Sequence changes in a nanobody against a Deinococcus malanensis ester cyclase

The nanobody covers a patch of the ester cyclase where a helix runs beside a set of strands. The helix offers small and polar side chains, while the strands mix acidic and hydrophobic ones and leave some backbone open to hydrogen bonding.

Target sequence: MTGTLEQTQSMATREFMGRYAQALQGPKTPERLNELIADDTLLRHIAEAEAALPGYTIDVEDLVIEGSKAVLRGRLCGVQRGEFHGVPPTGREVNVPIFVMYDVQNGRITRHWMMLDTLAMMQQLGVVSA

Starting nanobody (VHH): QVQLVESGGGLVQAGGSLRLACIASGRTDSIRYMAWFRQAPGKEREFVAAINGAGNATYYGESVKGRFTISRDNAKNTVYLQMNRLKPEDTAVYFCAARVRPRTGLLRPEGYDFWGQGTQVTVSS

In silico complex, binder last:
């Protein structure tokens, strides 16, 4: 009984995460993202990333689903064409590891927890030297 | 260096099925995504489906969602496209592509580094 309910939730979460991952490969307008995201902090993070790395992608390496939770392991990929935390545009490529855990409720992301390799990013941007 | 060879194309009646295969060789450990694109005469290359290296992230074009399934067999370095309920509109050359460098454009041809020669799929009415 409990396992069957969790399997149904996991299938729904997996289907949602497929739609979310695909949506992130296209235009990241508030209209499109508000259909998928209820977490205002995540919306702000996406807008900031898009401003610094226009057209960035998340390359999914792994996706782990359990119930209403999803963990995405992947890489954030883009080219810095806008200011990022005081760093002027460098035109350099970024490819850094990222982990994000999501809570998905009622067909939308309601919470997220993100970790990315900030040191690698700053090294790739040339801000932290050898 | 990655080489891609498609197979499985052919002529099929509407409503039928075909299974395409794409065999990768060379530096296959560097492949992050494999994808299928298609191109009909006089049209631009259209995204069909993509799958990541682990096989747990898949993407589909809207015109094929629910009818086509992408899958992979990593032991054989092979990606498959199962095409069901084929329509005349599915007639095209189908290209396999490999994404090695992570960058933008996962659903666009510009996001892919290596390409196969293509295989013709023709769906008669």
């Amino acid at each position: 009984m409990t396992g069957t309910l969790e399997q149904t939730q996991s299938m729904a979460t997996r289907e949602f995460m497929g739609r979310y991952a695909q949506a992130l490969q296209g235009p990241k307008t508030p209209e499109r993202l508000n259909e998928l995201i209820a977490d205002d902090t995540l919306l702000r993070h996406i807008a900031e990333a898009e401003a610094a790395l226009p057209g960035y992608t998340i390359d999914v390496e792994d996706l782990v689903i359990e119930g209403s939770k999803a963990v995405l392991r992947g890489r954030l990929c883009g080219v810095q064409r806008g200011e990022f935390h005081g760093v002027p545009p460098t035109g350099r490529e970024v490819n850094v590891p990222i982990f994000v855990m999501y809570d998905v409720q009622n067909g939308r992301i309601t919470r997220h927890w993100m970790m990315l390799d900030t040191l690698a990013m700053m090294q790739q941007l040339g801000v932290v030297s050898a | 260096q990655v080489q891609l060879v498609e197979s499985g194309g052919g002529l099929v009646q509407a409503g039928g099925s075909l299974r395409l295969a794409c065999i990768a060789s060379g530096r296959t450990d560097s492949i992050r995504y494999m994808a299928w694109f298609r191109q009909a005469p006089g049209k631009e290359r259209e995204f069909v489906a993509a799958i990541n290296g682990a096989g747990n992230a898949t993407y589909y074009g809207e015109s094929v969602k629910g009818r086509f399934t992408i899958s992979r067999d990593n032991a054989k370095n092979t990606v498959y496209l199962q095409m069901n309920r084929l329509k005349p509109e599915d007639t095209a050359v189908y290209f396999c592509a490999a994404r090695v460098r992570p960058r933008t454009g996962l659903l666009r041809p510009e996001g892919y580094d290596f390409w196969g020669q293509g295989t013709q799929v023709t769906v008669s009415s």

Numbering is sequential along each chain rather than by an antibody scheme. All structures and outcomes here are computed, with each change judged by its predicted interface and nothing measured. Each variant is built on, and compared with, the best design so far, called the parent.

1. The first replacement is alanine 57 to methionine in the binder's CDR2, where the alanine rests against the target's Val60. The variant scores above the parent and takes its place. Met57 keeps the Val60 contact, and the backbone of binder Leu106 gains a hydrogen bond to target Gln25. A longer, flexible nonpolar side chain probably fills the space beside the valine more fully.

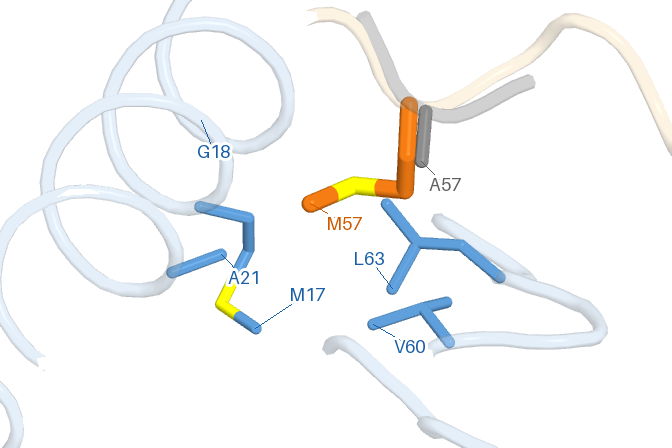
Alanine 57 to methionine, with the old side chain in gray, the new one in orange, and target Met17, Gly18, Ala21, Val60 and Leu63 in blue. Here and below, any dashes link polar atoms that lie close in one sampled model; the discussion ignores those that don't recur across predictions.

2. Binder Asn52, in CDR2, hydrogen-bonds to the backbone of target Val60. Changing asparagine 52 to leucine gives a variant that scores far below the parent, which stays. Leucine lies against target Val60 and Glu61 but cannot make the hydrogen bond, and binder Asn56 also loses its bond to target Asp62. New CDR3 contacts apparently do not make up for these polar losses.

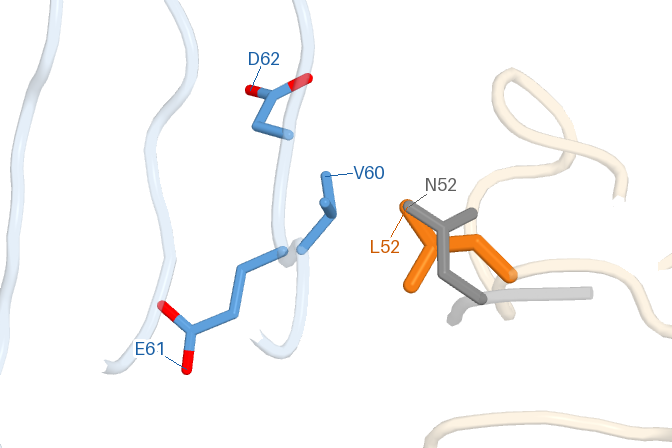
Asparagine 52 to leucine, beside target Val60, Glu61 and Asp62.

3. This variant changes leucine 106 to asparagine in CDR3, where the leucine leans on target Gln25 and bonds to it through the backbone. It scores far below the parent and is set aside. The prediction no longer settles on a reliable complex, so there are no new contacts to read. In this parent, the leucine's packing may help hold the loop against the helix.

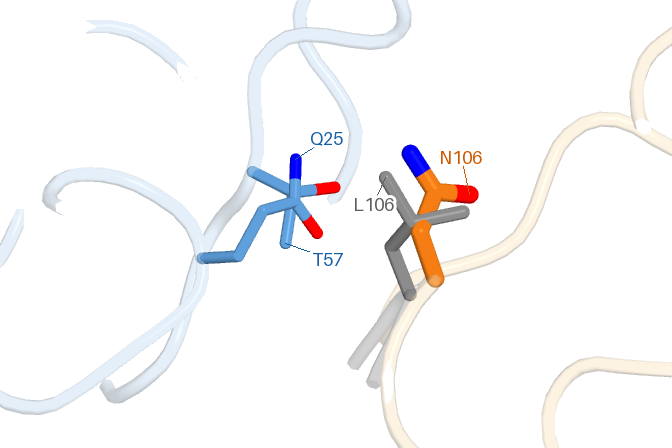
Leucine 106 to asparagine, near target Gln25 and Thr57.

4. Tyrosine 33 to tryptophan, in CDR1, is combined with leucine 106 to asparagine. The tyrosine touches target Asp59 and hydrogen-bonds to the Val60 backbone, while the leucine contacts target Gln25. Together they score above the parent, and both are carried forward. Trp33 hydrogen-bonds to Asp59, Asn106 only grazes Gln25 and Asp59, and binder Leu107 adds a contact with target Gln22. Since Asn106 alone scores far below the same parent, the tryptophan makes the difference, perhaps because its indole NH anchors the binder on the carboxylate. Whether Asn106 contributes anything alongside it is untested.

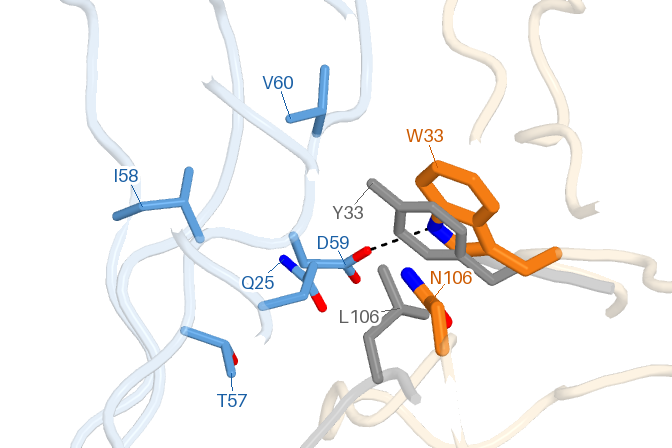
Tyrosine 33 to tryptophan and leucine 106 to asparagine, with target Gln25, Thr57, Ile58, Asp59 and Val60.

5. In CDR3, Leu107 sits against Gln22 and Gln25 of the target helix, and the replacement is leucine 107 to isoleucine. The variant falls far below the parent, which is kept. No dependable binding mode emerges. The two side chains are equal in size and similarly nonpolar, so shape is the likely issue: isoleucine branches closer to the backbone and may not fit the same way.

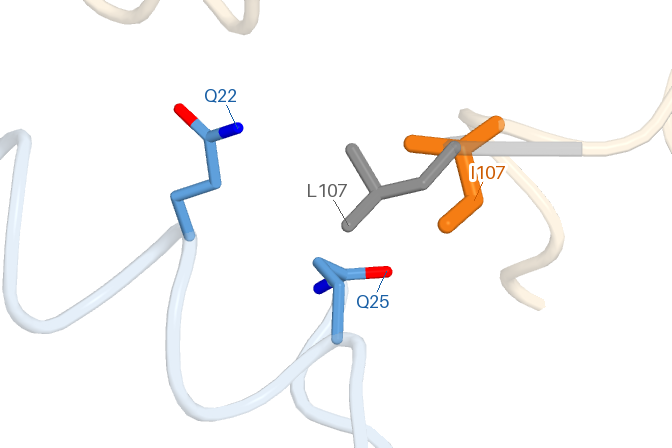
Leucine 107 to isoleucine, facing target Gln22 and Gln25.

6. Threonine 104 to glycine removes a CDR3 side chain that hydrogen-bonds to target Thr57 and touches both Thr57 and Asp59. This variant scores above the parent and becomes the new one. Gly104 makes no lasting contact, but binder Trp33 now packs against target Val60. Losing the side chain may give the loop freedom and let the tryptophan settle closer, although the contacts alone do not establish this.

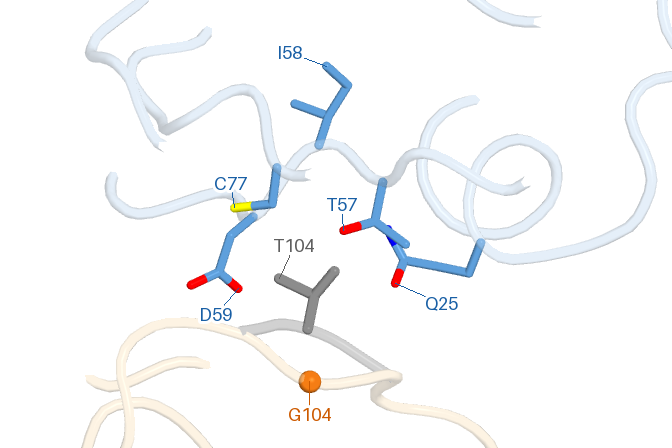
Threonine 104 to glycine, with target Gln25, Thr57, Ile58, Asp59 and Cys77.

7. Two CDR3 replacements come together, arginine 99 to lysine and asparagine 106 to phenylalanine. The arginine forms a salt bridge with target Asp59, and the asparagine just brushes Gln25 and Asp59. The pair scores far below the parent and is dropped, with no reliable placement of the binder. Lysine keeps the charge but lacks arginine's reach and broad hydrogen-bonding group, while phenylalanine may crowd the loop. Either could be responsible.

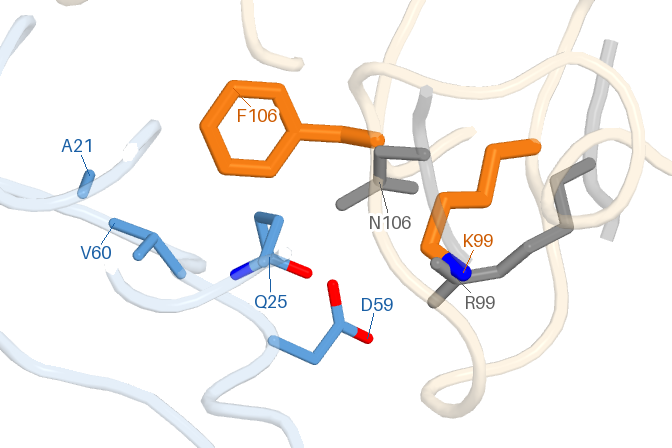
Arginine 99 to lysine and asparagine 106 to phenylalanine, with target Ala21, Gln25, Asp59 and Val60.

8. Asparagine 52 to leucine returns on the current parent, where the binder's asparagine still bonds to the backbone of target Val60. The result scores below the parent and is not kept. Leucine again lies on Val60 and Glu61, and binder Asn56 again loses its bond to target Asp62. Binder Trp33 trades its Asp59 bond and Val60 packing for a bond to the Val60 backbone. Both backgrounds suggest that Asn52 supports a polar network that nonpolar contact cannot replace.

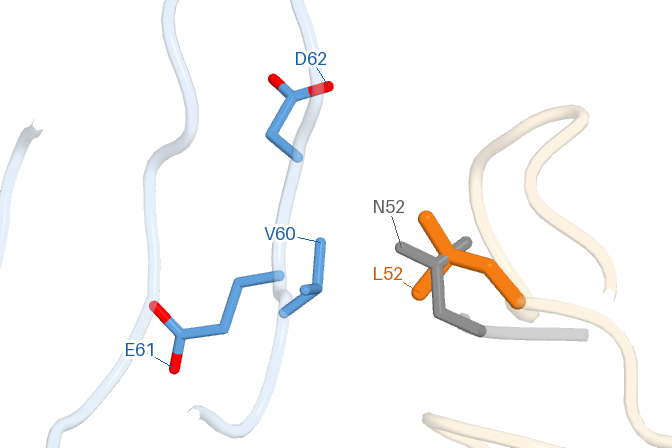
Asparagine 52 to leucine in the Trp33 background, beside target Val60, Glu61 and Asp62.

9. Binder Arg32, in CDR1, forms a salt bridge with target Glu61. With arginine 32 to asparagine, the variant scores below the parent, so arginine stays. Asn32 only skims target Asp59. Binder Trp33 comes off target Val60 and binder Arg103 off Cys77, while binder Pro102 meets target Arg75. The short, neutral side chain probably costs a useful charge pair.

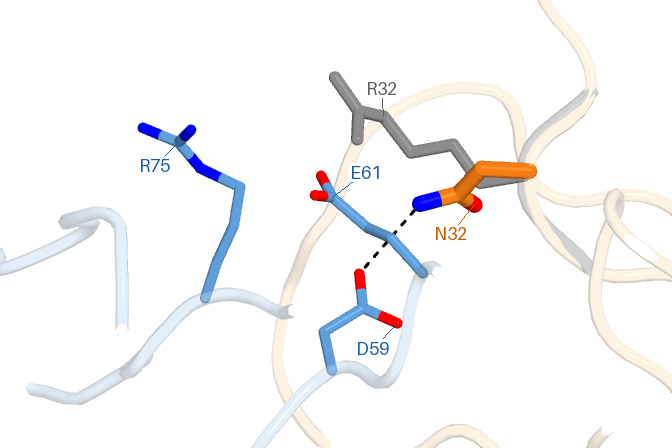
Arginine 32 to asparagine, near target Asp59, Glu61 and Arg75.

10. The next replacement is arginine 32 to histidine, at the same salt bridge with target Glu61. It too ranks below the parent and is discarded. His32 hardly reaches the glutamate, and binder Arg103 leaves target Cys77 while gaining a backbone hydrogen bond to Asp59. Histidine is shorter and mostly uncharged at neutral pH, which supports the inference that this position needs length and positive charge.

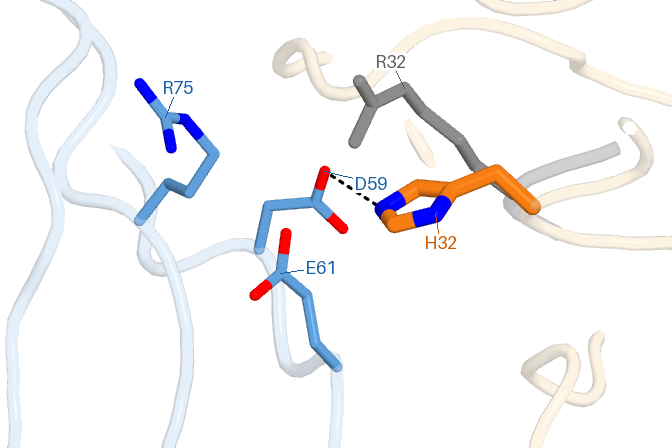
Arginine 32 to histidine, near target Asp59, Glu61 and Arg75.

11. Threonine 58 to valine swaps a hydroxyl for a methyl group at a CDR2 position that lightly touches target Gly18. The variant scores about level with the parent, which remains in place. Valine makes the same faint contact, suggesting that the hydroxyl matters little to the interface.

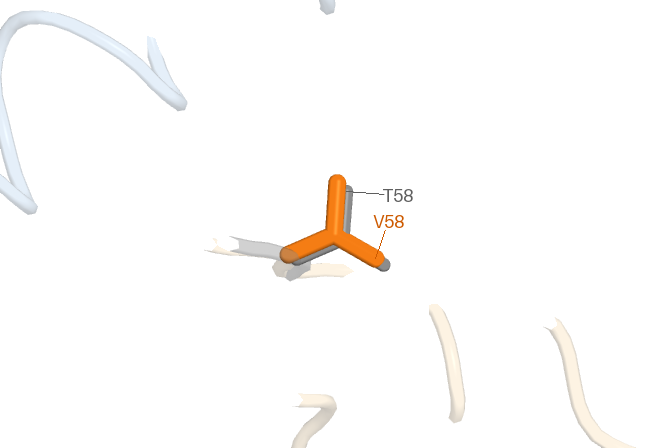
Threonine 58 to valine, with no target residue close enough to be drawn.

12. In CDR1, serine 30 to aspartate accompanies arginine 32 to asparagine. The serine has no consistent target contact, and the arginine pairs with target Glu61. The combination scores below the parent and is not adopted. Asp30 also stays clear of the target, and Asn32 makes only glancing contact with Asp59 and Glu61. This resembles Asn32 alone, so the missing salt bridge is a sufficient explanation, with no sign that the aspartate compensates.

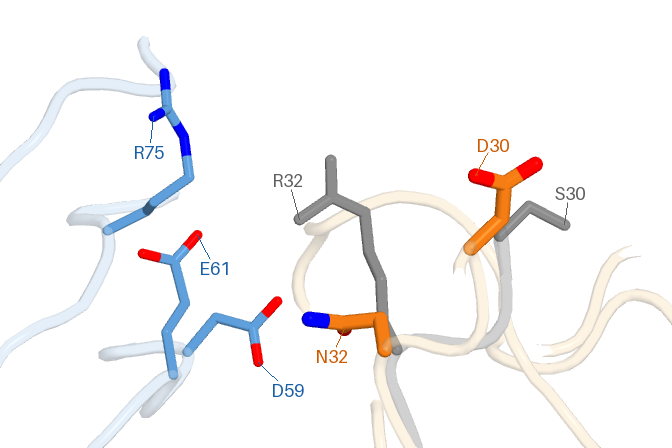
Serine 30 to aspartate and arginine 32 to asparagine, with target Asp59, Glu61 and Arg75.

13. Tyrosine 59 to leucine, in CDR2, is paired with leucine 107 to valine, in CDR3. Both original residues lie on the target helix, the tyrosine across Ala21, Gln22 and Gln25 and the leucine on the two glutamines. Scoring far below the parent, the variant is abandoned. Its docking is too uncertain to interpret. Two smaller side chains probably leave the helix poorly covered, though their effects cannot be separated.

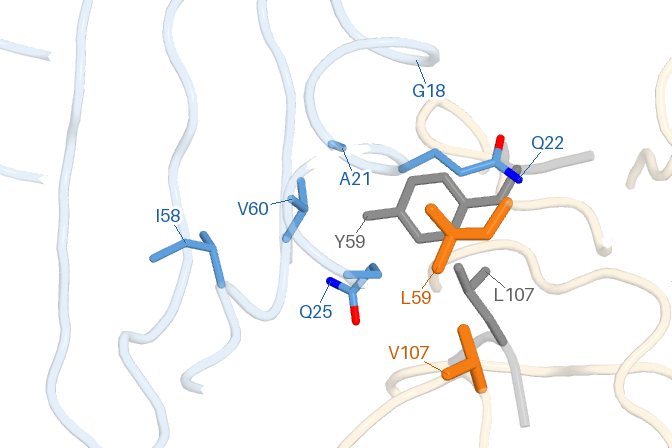
Tyrosine 59 to leucine and leucine 107 to valine, with target Gly18, Ala21, Gln22, Gln25, Ile58 and Val60.

14. This variant carries proline 102 to arginine and leucine 107 to proline, both in CDR3. The backbone of Pro102 hydrogen-bonds to target Asn95, and Leu107 rests on target Gln22 and Gln25. It lands far below the parent, which stands, and the binder finds no trustworthy position. Removing one proline and adding another could reshape the loop, and the leucine's packing is given up too. Neither replacement is tested alone.

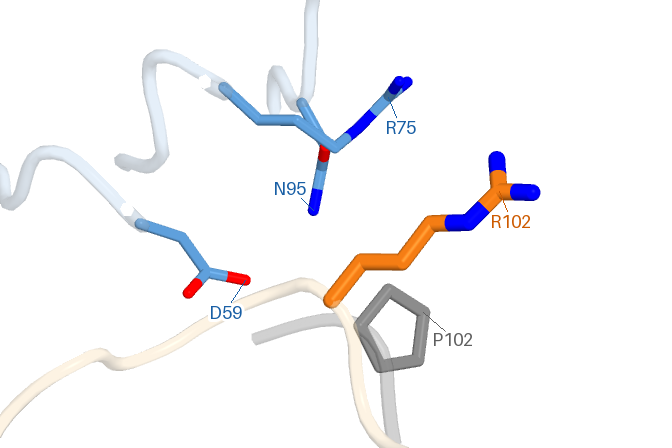
Proline 102 to arginine, near target Asp59, Arg75 and Asn95.

15. Tryptophan 33 to leucine is made together with methionine 57 to aspartate. The tryptophan bonds to target Asp59 and packs on Val60, while the methionine in this parent nestles among target Met17, Ala21, Val60 and Leu63. The variant scores far below the parent and is left behind, again without a credible complex. Leucine has no side-chain donor for Asp59, and aspartate would put a charge in a hydrophobic hollow. Either or both could explain the drop.

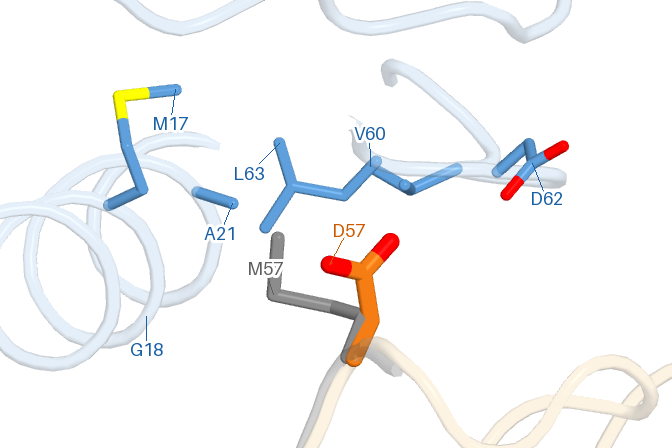
Methionine 57 to aspartate, laid onto the parent's pose, with target Met17, Gly18, Ala21, Val60, Asp62 and Leu63.

16. Arginine 108 to lysine alters a CDR3 residue that makes no persistent contact with the target. The variant scores roughly the same as the parent, which is retained. Lys108 also stays off the target, as might be expected when the charge is preserved outside the interface.

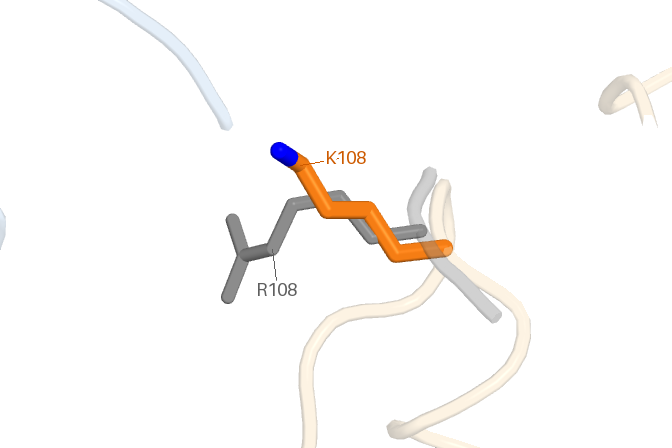
Arginine 108 to lysine, with no target residue near enough to be shown.

The best design overall is variant 6, which carries Trp33, Met57, Gly104 and Asn106. It scores far above the starting nanobody, and its interface is predicted with confidence.

Final nanobody: QVQLVESGGGLVQAGGSLRLACIASGRTDSIRWMAWFRQAPGKEREFVAAINGAGNMTYYGESVKGRFTISRDNAKNTVYLQMNRLKPEDTAVYFCAARVRPRGGNLRPEGYDFWGQGTQVTVSS

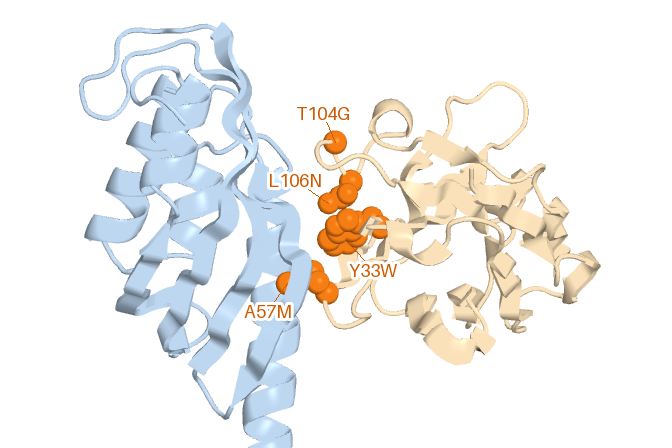
The whole final complex, with the target in pale blue, the binder in pale orange and the side chains that differ from the start as orange spheres.

Along the target's acidic strand, the predictions favor charged and hydrogen-bonding partners. Binder Arg32 pairs with Glu61, Arg99 and Trp33 engage Asp59, Asn52 bonds to the Val60 backbone, and Asn56 bonds to Asp62. Short, neutral residues at 32 and leucine at 52 are best avoided. Binder Pro102 and Arg103 extend the modelled interface to target Asn95, Cys77 and Glu93, though neither is varied alone.

Between strand and helix, the predictions favor a long nonpolar side chain, with binder Met57 reaching target Met17, Ala21, Val60 and Leu63. The helix around Gln22 and Gln25 is covered by binder Tyr59 and Leu107, and even isoleucine is a poor substitute for that leucine. Glycine is preferred to threonine at binder position 104, and Asn106 is tolerated only once Trp33 is present. Binder positions 58 and 108 accept the conservative replacements tried. The case for keeping Tyr59 and Arg99 rests on their contacts and on double replacements, so it is less firm than that for Arg32, Asn52 and Leu107.